This site asks a binder to cover hydrophobic side chains on a strand and a neighbouring helix while accommodating the strand's polar backbone and nearby charges of both signs. The target comes from the retrovirus-related Pol polyprotein of transposon TNT 1-94 (Pentapetalae).

Target sequence: MSSYKFDIDKFNGSNDFTLWKLKMKAVLVHQGCAAALEAADKLRITMTDDEKKAMLEKAHSLILLSLTDEVLREVSEETTAAGMWKMLEDKFP

Starting nanobody: DVQLVESGGGLVQPGGSLRLSCAYSGSGYRVDIVDWYRQAPGKERELVAGIRRYRSGRADSTNYADSVKGRFTISRDSAKNTVYLQMNSLKPEDTAVYYCNAWVSRDGRVSSYWGQGTQVTVSS

All structures and binding effects here are predictions, not experimental findings. Numbering is sequential along each chain, not by an antibody scheme. Each design is built on and compared with the reference, the best design so far.

## Design 1

Isoleucine in place of both Trp103 and Val110, with asparagine in place of Ser112, ranks better than the start. In CDR3, Ile103 keeps target Phe6 and Leu62 but gives up Val27 and Gln31. Ile110 adds target Phe6 to its packing against Ile8, Leu65 and Ser66, and Asn112 extends hydrogen bonding from target Phe6 to Tyr4 and Lys5. Packing and strand pairing may both contribute, and all three changes carry forward.

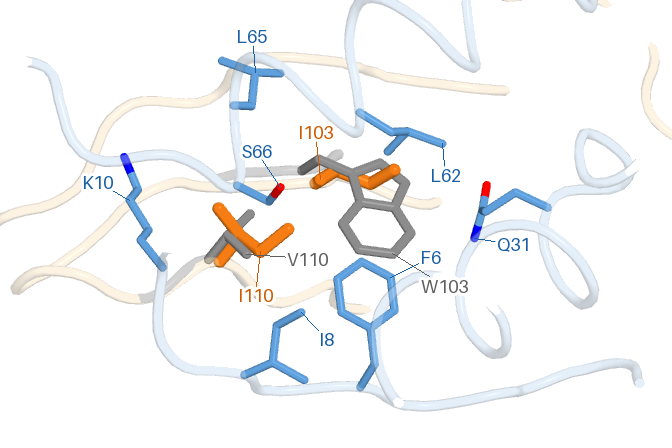
Isoleucines (new, orange) in place of Trp103 and Val110 (old, gray), near target Phe6, Ile8, Leu62 and Leu65 (blue). Throughout, dashed lines are the polar contacts of just the one model drawn; the description keeps to bonds found in a majority of the models.

## Design 2

Restoring tryptophan in place of Ile103 and valine in place of Ile110 ranks worse. Tryptophan touches more of the target, but valine loses target Phe6 and Ser66, and binder Asn112 loses its bonds to target Tyr4 and Lys5. The isoleucines stay; as a pair, they seem to seat CDR3 better.

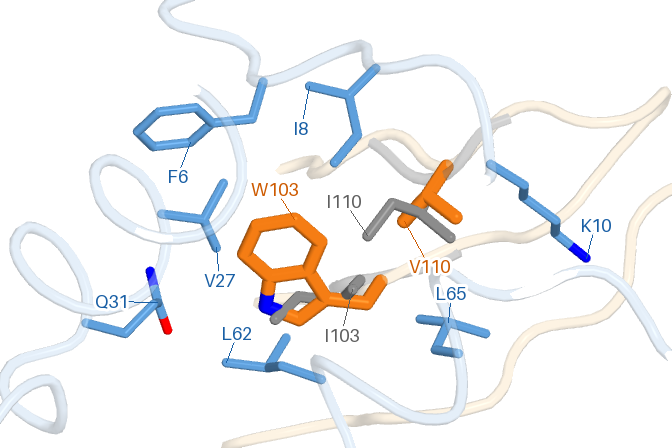
Tryptophan and valine in place of Ile103 and Ile110, near target Phe6, Val27 and Leu65.

## Design 3

With aspartate in place of Gly108, lysine in place of Arg109 and tyrosine in place of Ile110, the design ranks far worse. Arg109 forms salt bridges with target Asp7 and Asp9 and bonds to Asp7's backbone; lysine retains only Asp9. The other changes preserve their contacts, so losing arginine's broad guanidinium group is a plausible cause, though tyrosine's bulk may also matter.

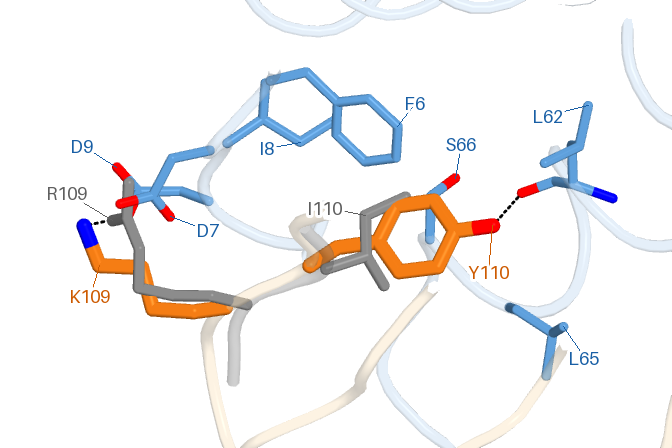
Lysine and tyrosine in place of Arg109 and Ile110, near target Asp7, Asp9 and Leu62.

## Design 4

Threonine in place of Ser105 is expected to enhance affinity and joins the reference. This CDR3 residue trades a hydrogen bond to target Lys10 for packing against Lys10 and Leu65. The added methyl group probably suits their nonpolar carbons.

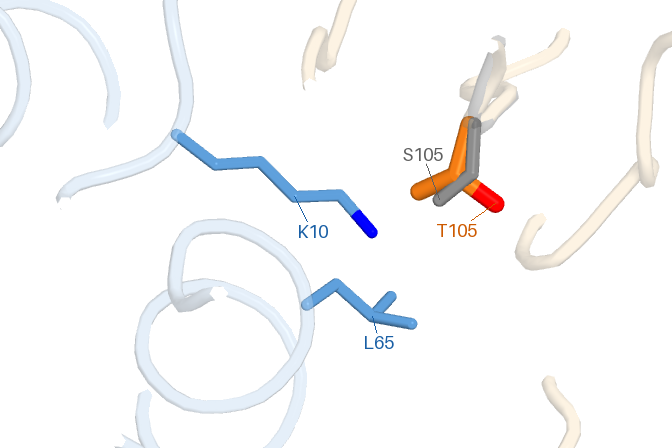
Threonine in place of Ser105, beside target Lys10 and Leu65.

## Design 5

Glycine in place of Asp35, serine in place of Arg109 and threonine in place of Ile110 rank far worse. No reliable complex is predicted, so any explanation is tentative. The changes remove the charges that pair with target Lys58, Asp7 and Asp9, and put a hydroxyl where isoleucine covers hydrophobic surface.

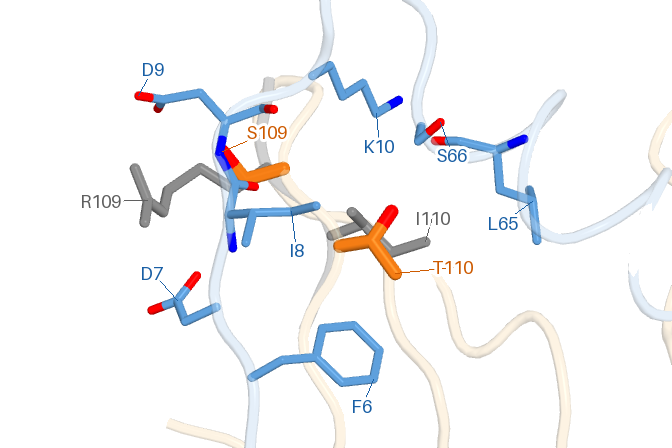
Serine and threonine in place of Arg109 and Ile110, overlaid on the reference pose near target Asp7, Ile8 and Asp9.

## Design 6

Isoleucine in place of Thr105 is expected to reduce affinity. It keeps target Leu65 but loses Lys10, suggesting that threonine's smaller, partly polar side chain fits better beside the lysine.

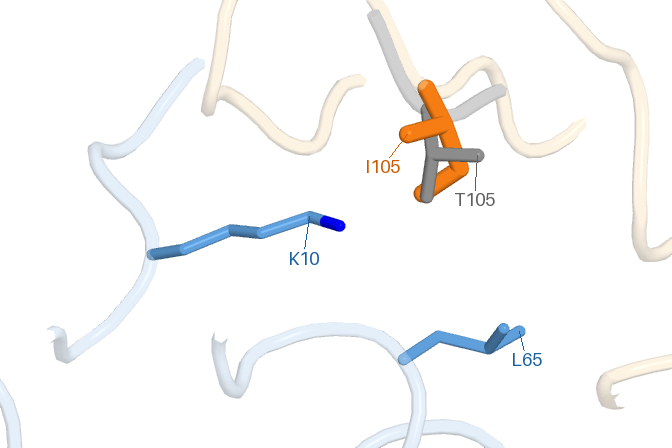
Isoleucine in place of Thr105, near target Lys10 and Leu65.

## Design 7

The ranking barely moves with glutamate in place of Asp35, tryptophan in place of Tyr54 and asparagine in place of Arg55. In CDR1, glutamate preserves the salt bridge to target Lys58, while the CDR2 positions at most graze the target before and after. The reference stands.

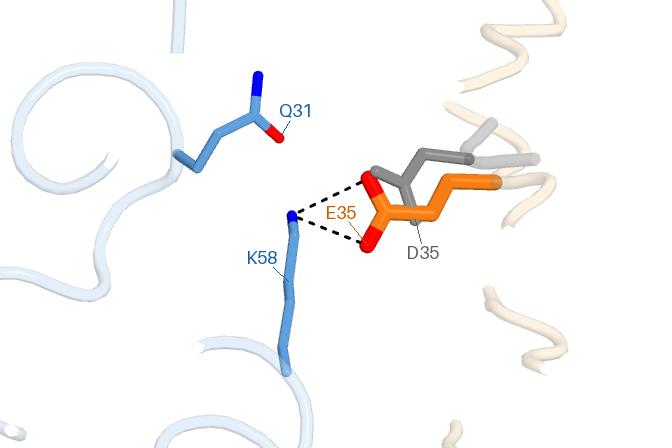
Glutamate in place of Asp35, near target Gln31 and Lys58.

## Design 8

Lysine in place of both Arg52 and Gly108, with glycine in place of Arg109, ranks worse. Lys52 keeps the salt bridge to target Glu57, and Lys108 the backbone bond to target Lys10. Glycine cannot pair with target Asp7 and Asp9, the likeliest cost, although binder Thr105 also loses target Leu65.

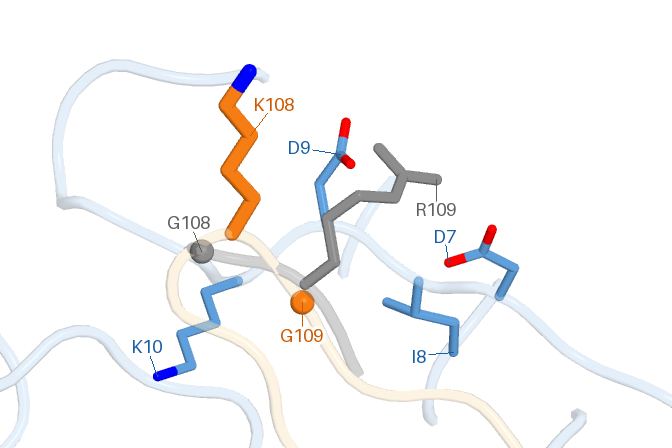
Lysine and glycine in place of Gly108 and Arg109, near target Asp7, Asp9 and Lys10.

## Design 9

Glutamate in place of Arg30 leaves predicted affinity about the same and is not kept. This CDR1 arginine only brushes target Leu65, and glutamate makes no lasting contact, which may explain why reversing the charge matters little.

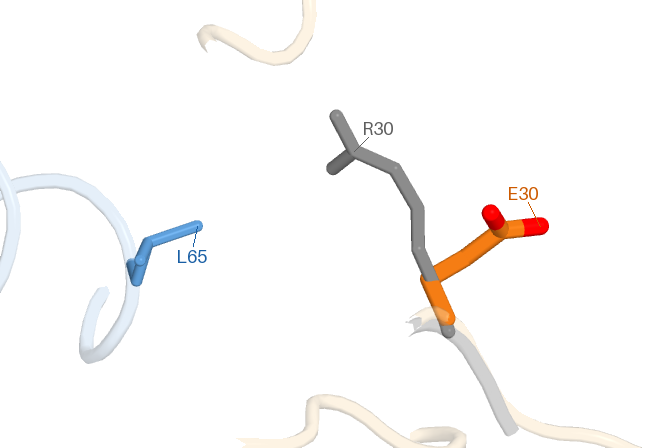
Glutamate in place of Arg30, with target Leu65.

## Design 10

Valine in place of Gly108 ranks level with the reference, so glycine stays. The bond to target Lys10 runs between backbones and survives the added side chain. Binder Arg106 and Asp107 gain backbone hydrogen bonds to that lysine without evident benefit.

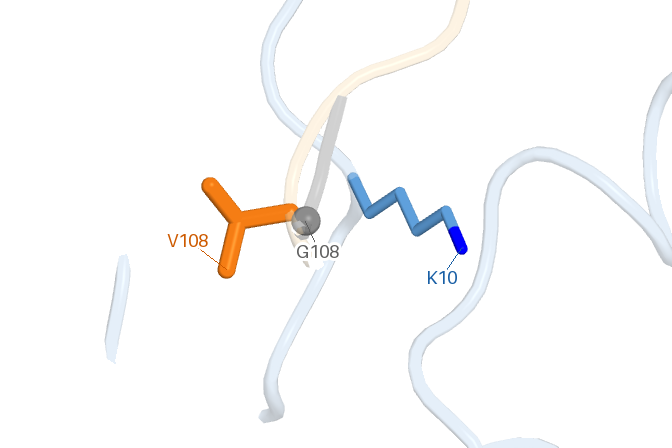
Valine in place of Gly108, beside target Lys10.

## Design 11

Arginine in place of both Thr105 and Gly108, with alanine in place of Arg109, is expected to reduce affinity sharply. Arg105 brings positive charge close to target Lys10, and the salt bridges to target Asp7 and Asp9 vanish. Residue 108 now pairs with target Ile8 instead of Lys10, suggesting that the loop slips along the strand.

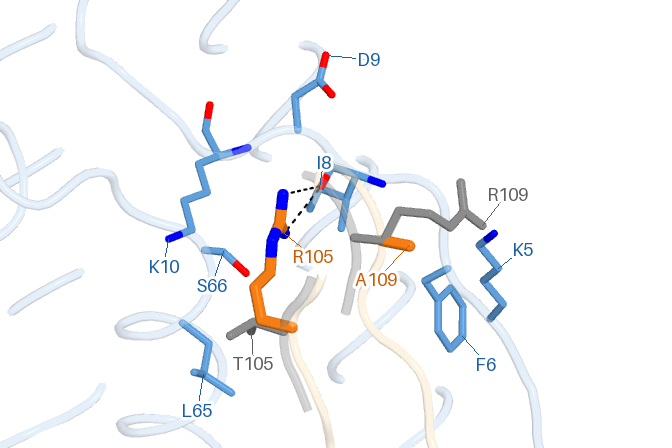
Arginine and alanine in place of Thr105 and Arg109, with the reference overlaid on the new pose near target Lys5, Ile8 and Lys10.

## Design 12

Phenylalanine in place of Arg30 and threonine in place of Gly108 rank better, and both carry forward. Phe30 has no stable target contact, and Thr108 keeps the backbone bond to target Lys10. Binder Arg106 and Asp107 also bond to that lysine, but they do so in design 10 without a gain, so the contacts leave this improvement unexplained.

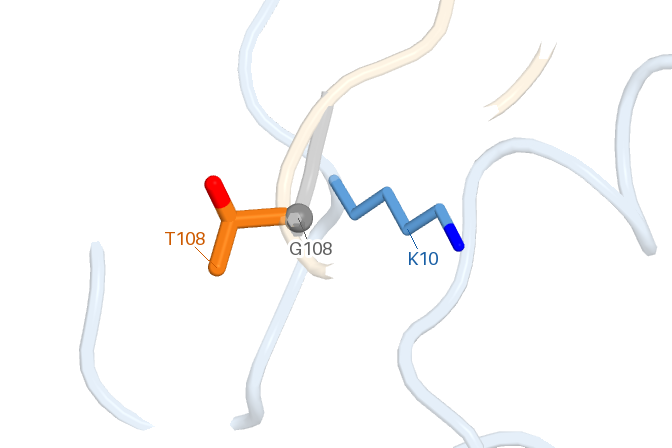
Threonine in place of Gly108, beside target Lys10.

## Design 13

Proline in place of Thr108 ranks about the same, and threonine stays. The backbone bond to target Lys10 persists, presumably through proline's carbonyl. Those from binder Arg106 and Asp107 disappear, again suggesting that they contribute little.

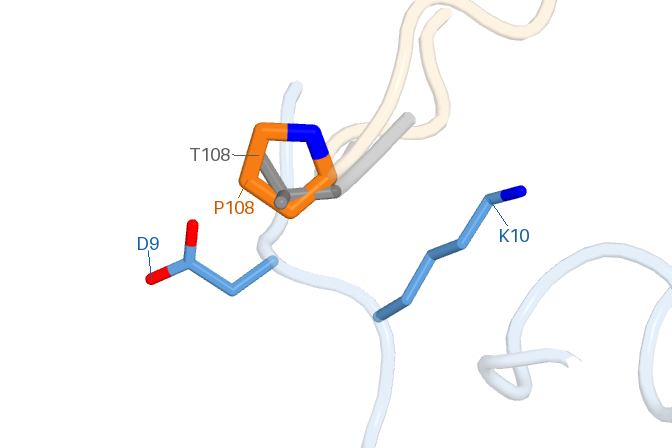
Proline in place of Thr108, near target Asp9 and Lys10.

## Design 14

With aspartate in place of Arg106, valine in place of Arg109 and glutamate in place of Asn112, the design ranks far worse. Valine forfeits the salt bridges to target Asp7 and Asp9, while Glu112 leaves target Tyr4, Lys5 and Phe6 for Gln31. Asp106 only grazes target Lys10, so CDR3 appears to loosen all along the strand.

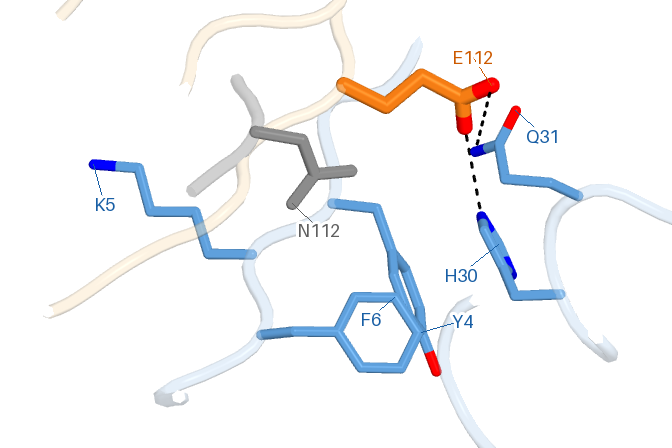
Glutamate in place of Asn112, near target Tyr4, Phe6 and Gln31.

## Design 15

Arginine in place of Asp35 and tyrosine in place of Ser111 are expected to reduce affinity greatly. The binder cannot be placed with confidence. In the reference pose, arginine would face the like charge of target Lys58, and tyrosine might crowd target Asp7, against which serine rests.

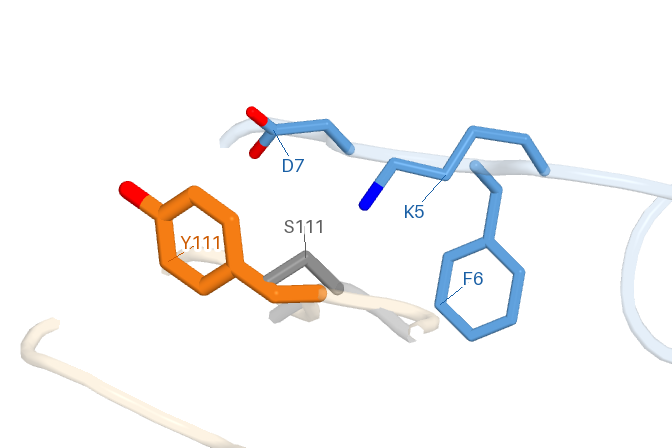
Tyrosine in place of Ser111, overlaid on the reference pose near target Lys5, Phe6 and Asp7.

## Design 16

Tyrosine in place of Arg55, glycine in place of Asp107 and valine in place of Thr108 rank far worse. Position 55 is peripheral, and residues 107 and 108 keep their backbone bonds to target Lys10, though binder Arg106 loses its own. These contacts hardly explain the drop; glycine may make the loop too flexible.

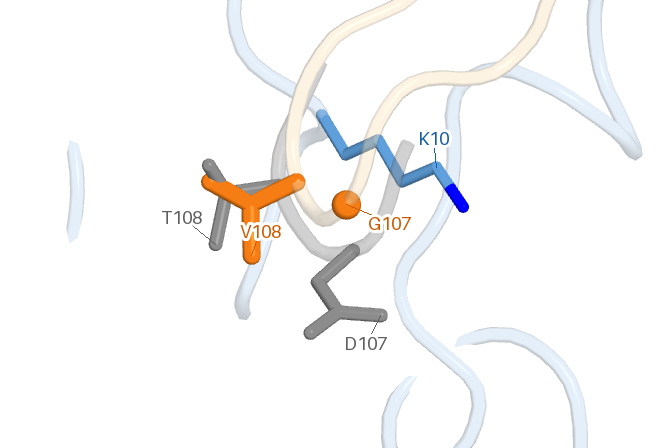
Glycine and valine in place of Asp107 and Thr108, beside target Lys10.

## Design 17

Isoleucine in place of both Asp35 and Thr105, plus tryptophan in place of Asp107, ranks far worse. No dependable binding geometry emerges. Removing the partner of target Lys58 may compound the cost of Ile105 seen in design 6, while tryptophan's share is unknown.

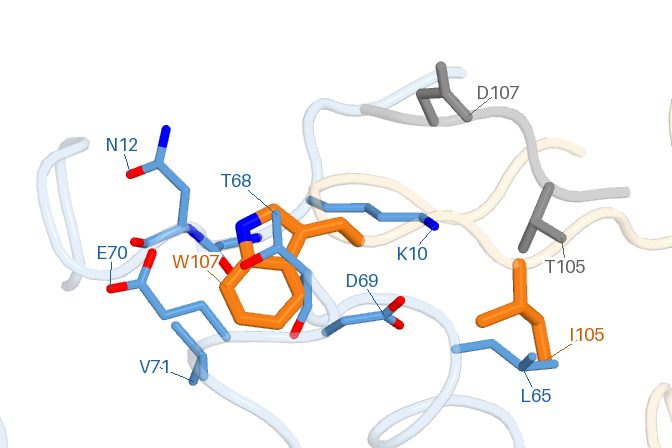
Isoleucine and tryptophan in place of Thr105 and Asp107, overlaid on the reference pose near target Lys10 and Leu65.

## Design 18

Tryptophan in place of Ile103 and leucine in place of Thr108 are expected to reduce affinity substantially. The predicted complex is too uncertain to assign contacts. Since position 108 tolerates several side chains and Trp103 also features in design 2, excess bulk near target Phe6 and Leu62 is the likelier cause.

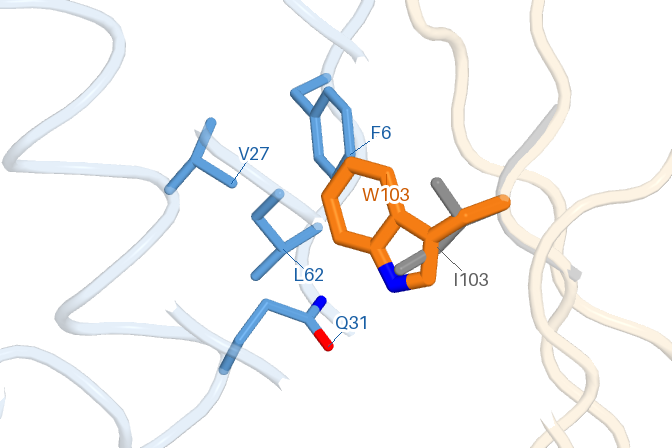
Tryptophan in place of Ile103, overlaid on the reference pose near target Phe6, Val27, Gln31 and Leu62.

## The resulting nanobody

Design 12 is the best overall and ranks far better than the start, with a confidently predicted interface. It carries Phe30, Ile103, Thr105, Thr108, Ile110 and Asn112.

Final sequence: DVQLVESGGGLVQPGGSLRLSCAYSGSGYFVDIVDWYRQAPGKERELVAGIRRYRSGRADSTNYADSVKGRFTISRDSAKNTVYLQMNSLKPEDTAVYYCNAIVTRDTRISNYWGQGTQVTVSS

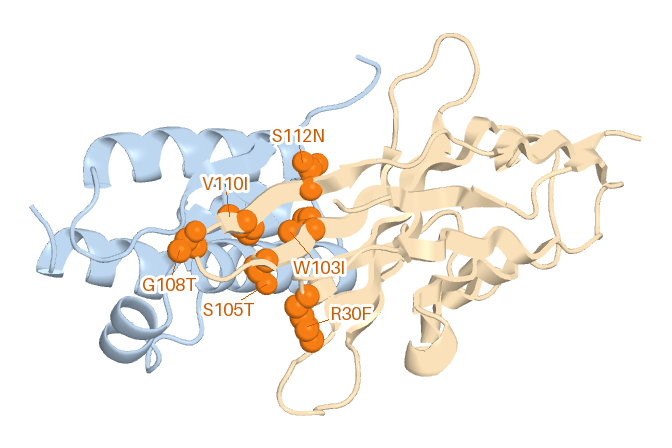
The final complex, with the target pale blue, the binder pale orange and side chains that differ from the start as orange spheres.

## What the target wants

The predictions favor a CDR3 that hydrogen-bonds along the target from Tyr4 to Lys10, with asparagine at binder position 112. They favor moderately sized, branched side chains over target Phe6, Ile8, Leu62 and Leu65: isoleucines at 103 and 110, supported as a pair, and threonine rather than serine or isoleucine at 105.

Around this core, the favored designs match charges, with Arg109 against target Asp7 and Asp9, an acid at 35 against target Lys58, and Arg52 against target Glu57. Binder positions 30 and 108 tolerate variety, with phenylalanine and threonine together ranking best.

Designs that remove Arg109 or the acid at 35, restore tryptophan at 103, put arginine at 105 or replace Asp107 all rank worse. These changes always come with others, so their individual costs are uncertain, but the predictions favor avoiding them.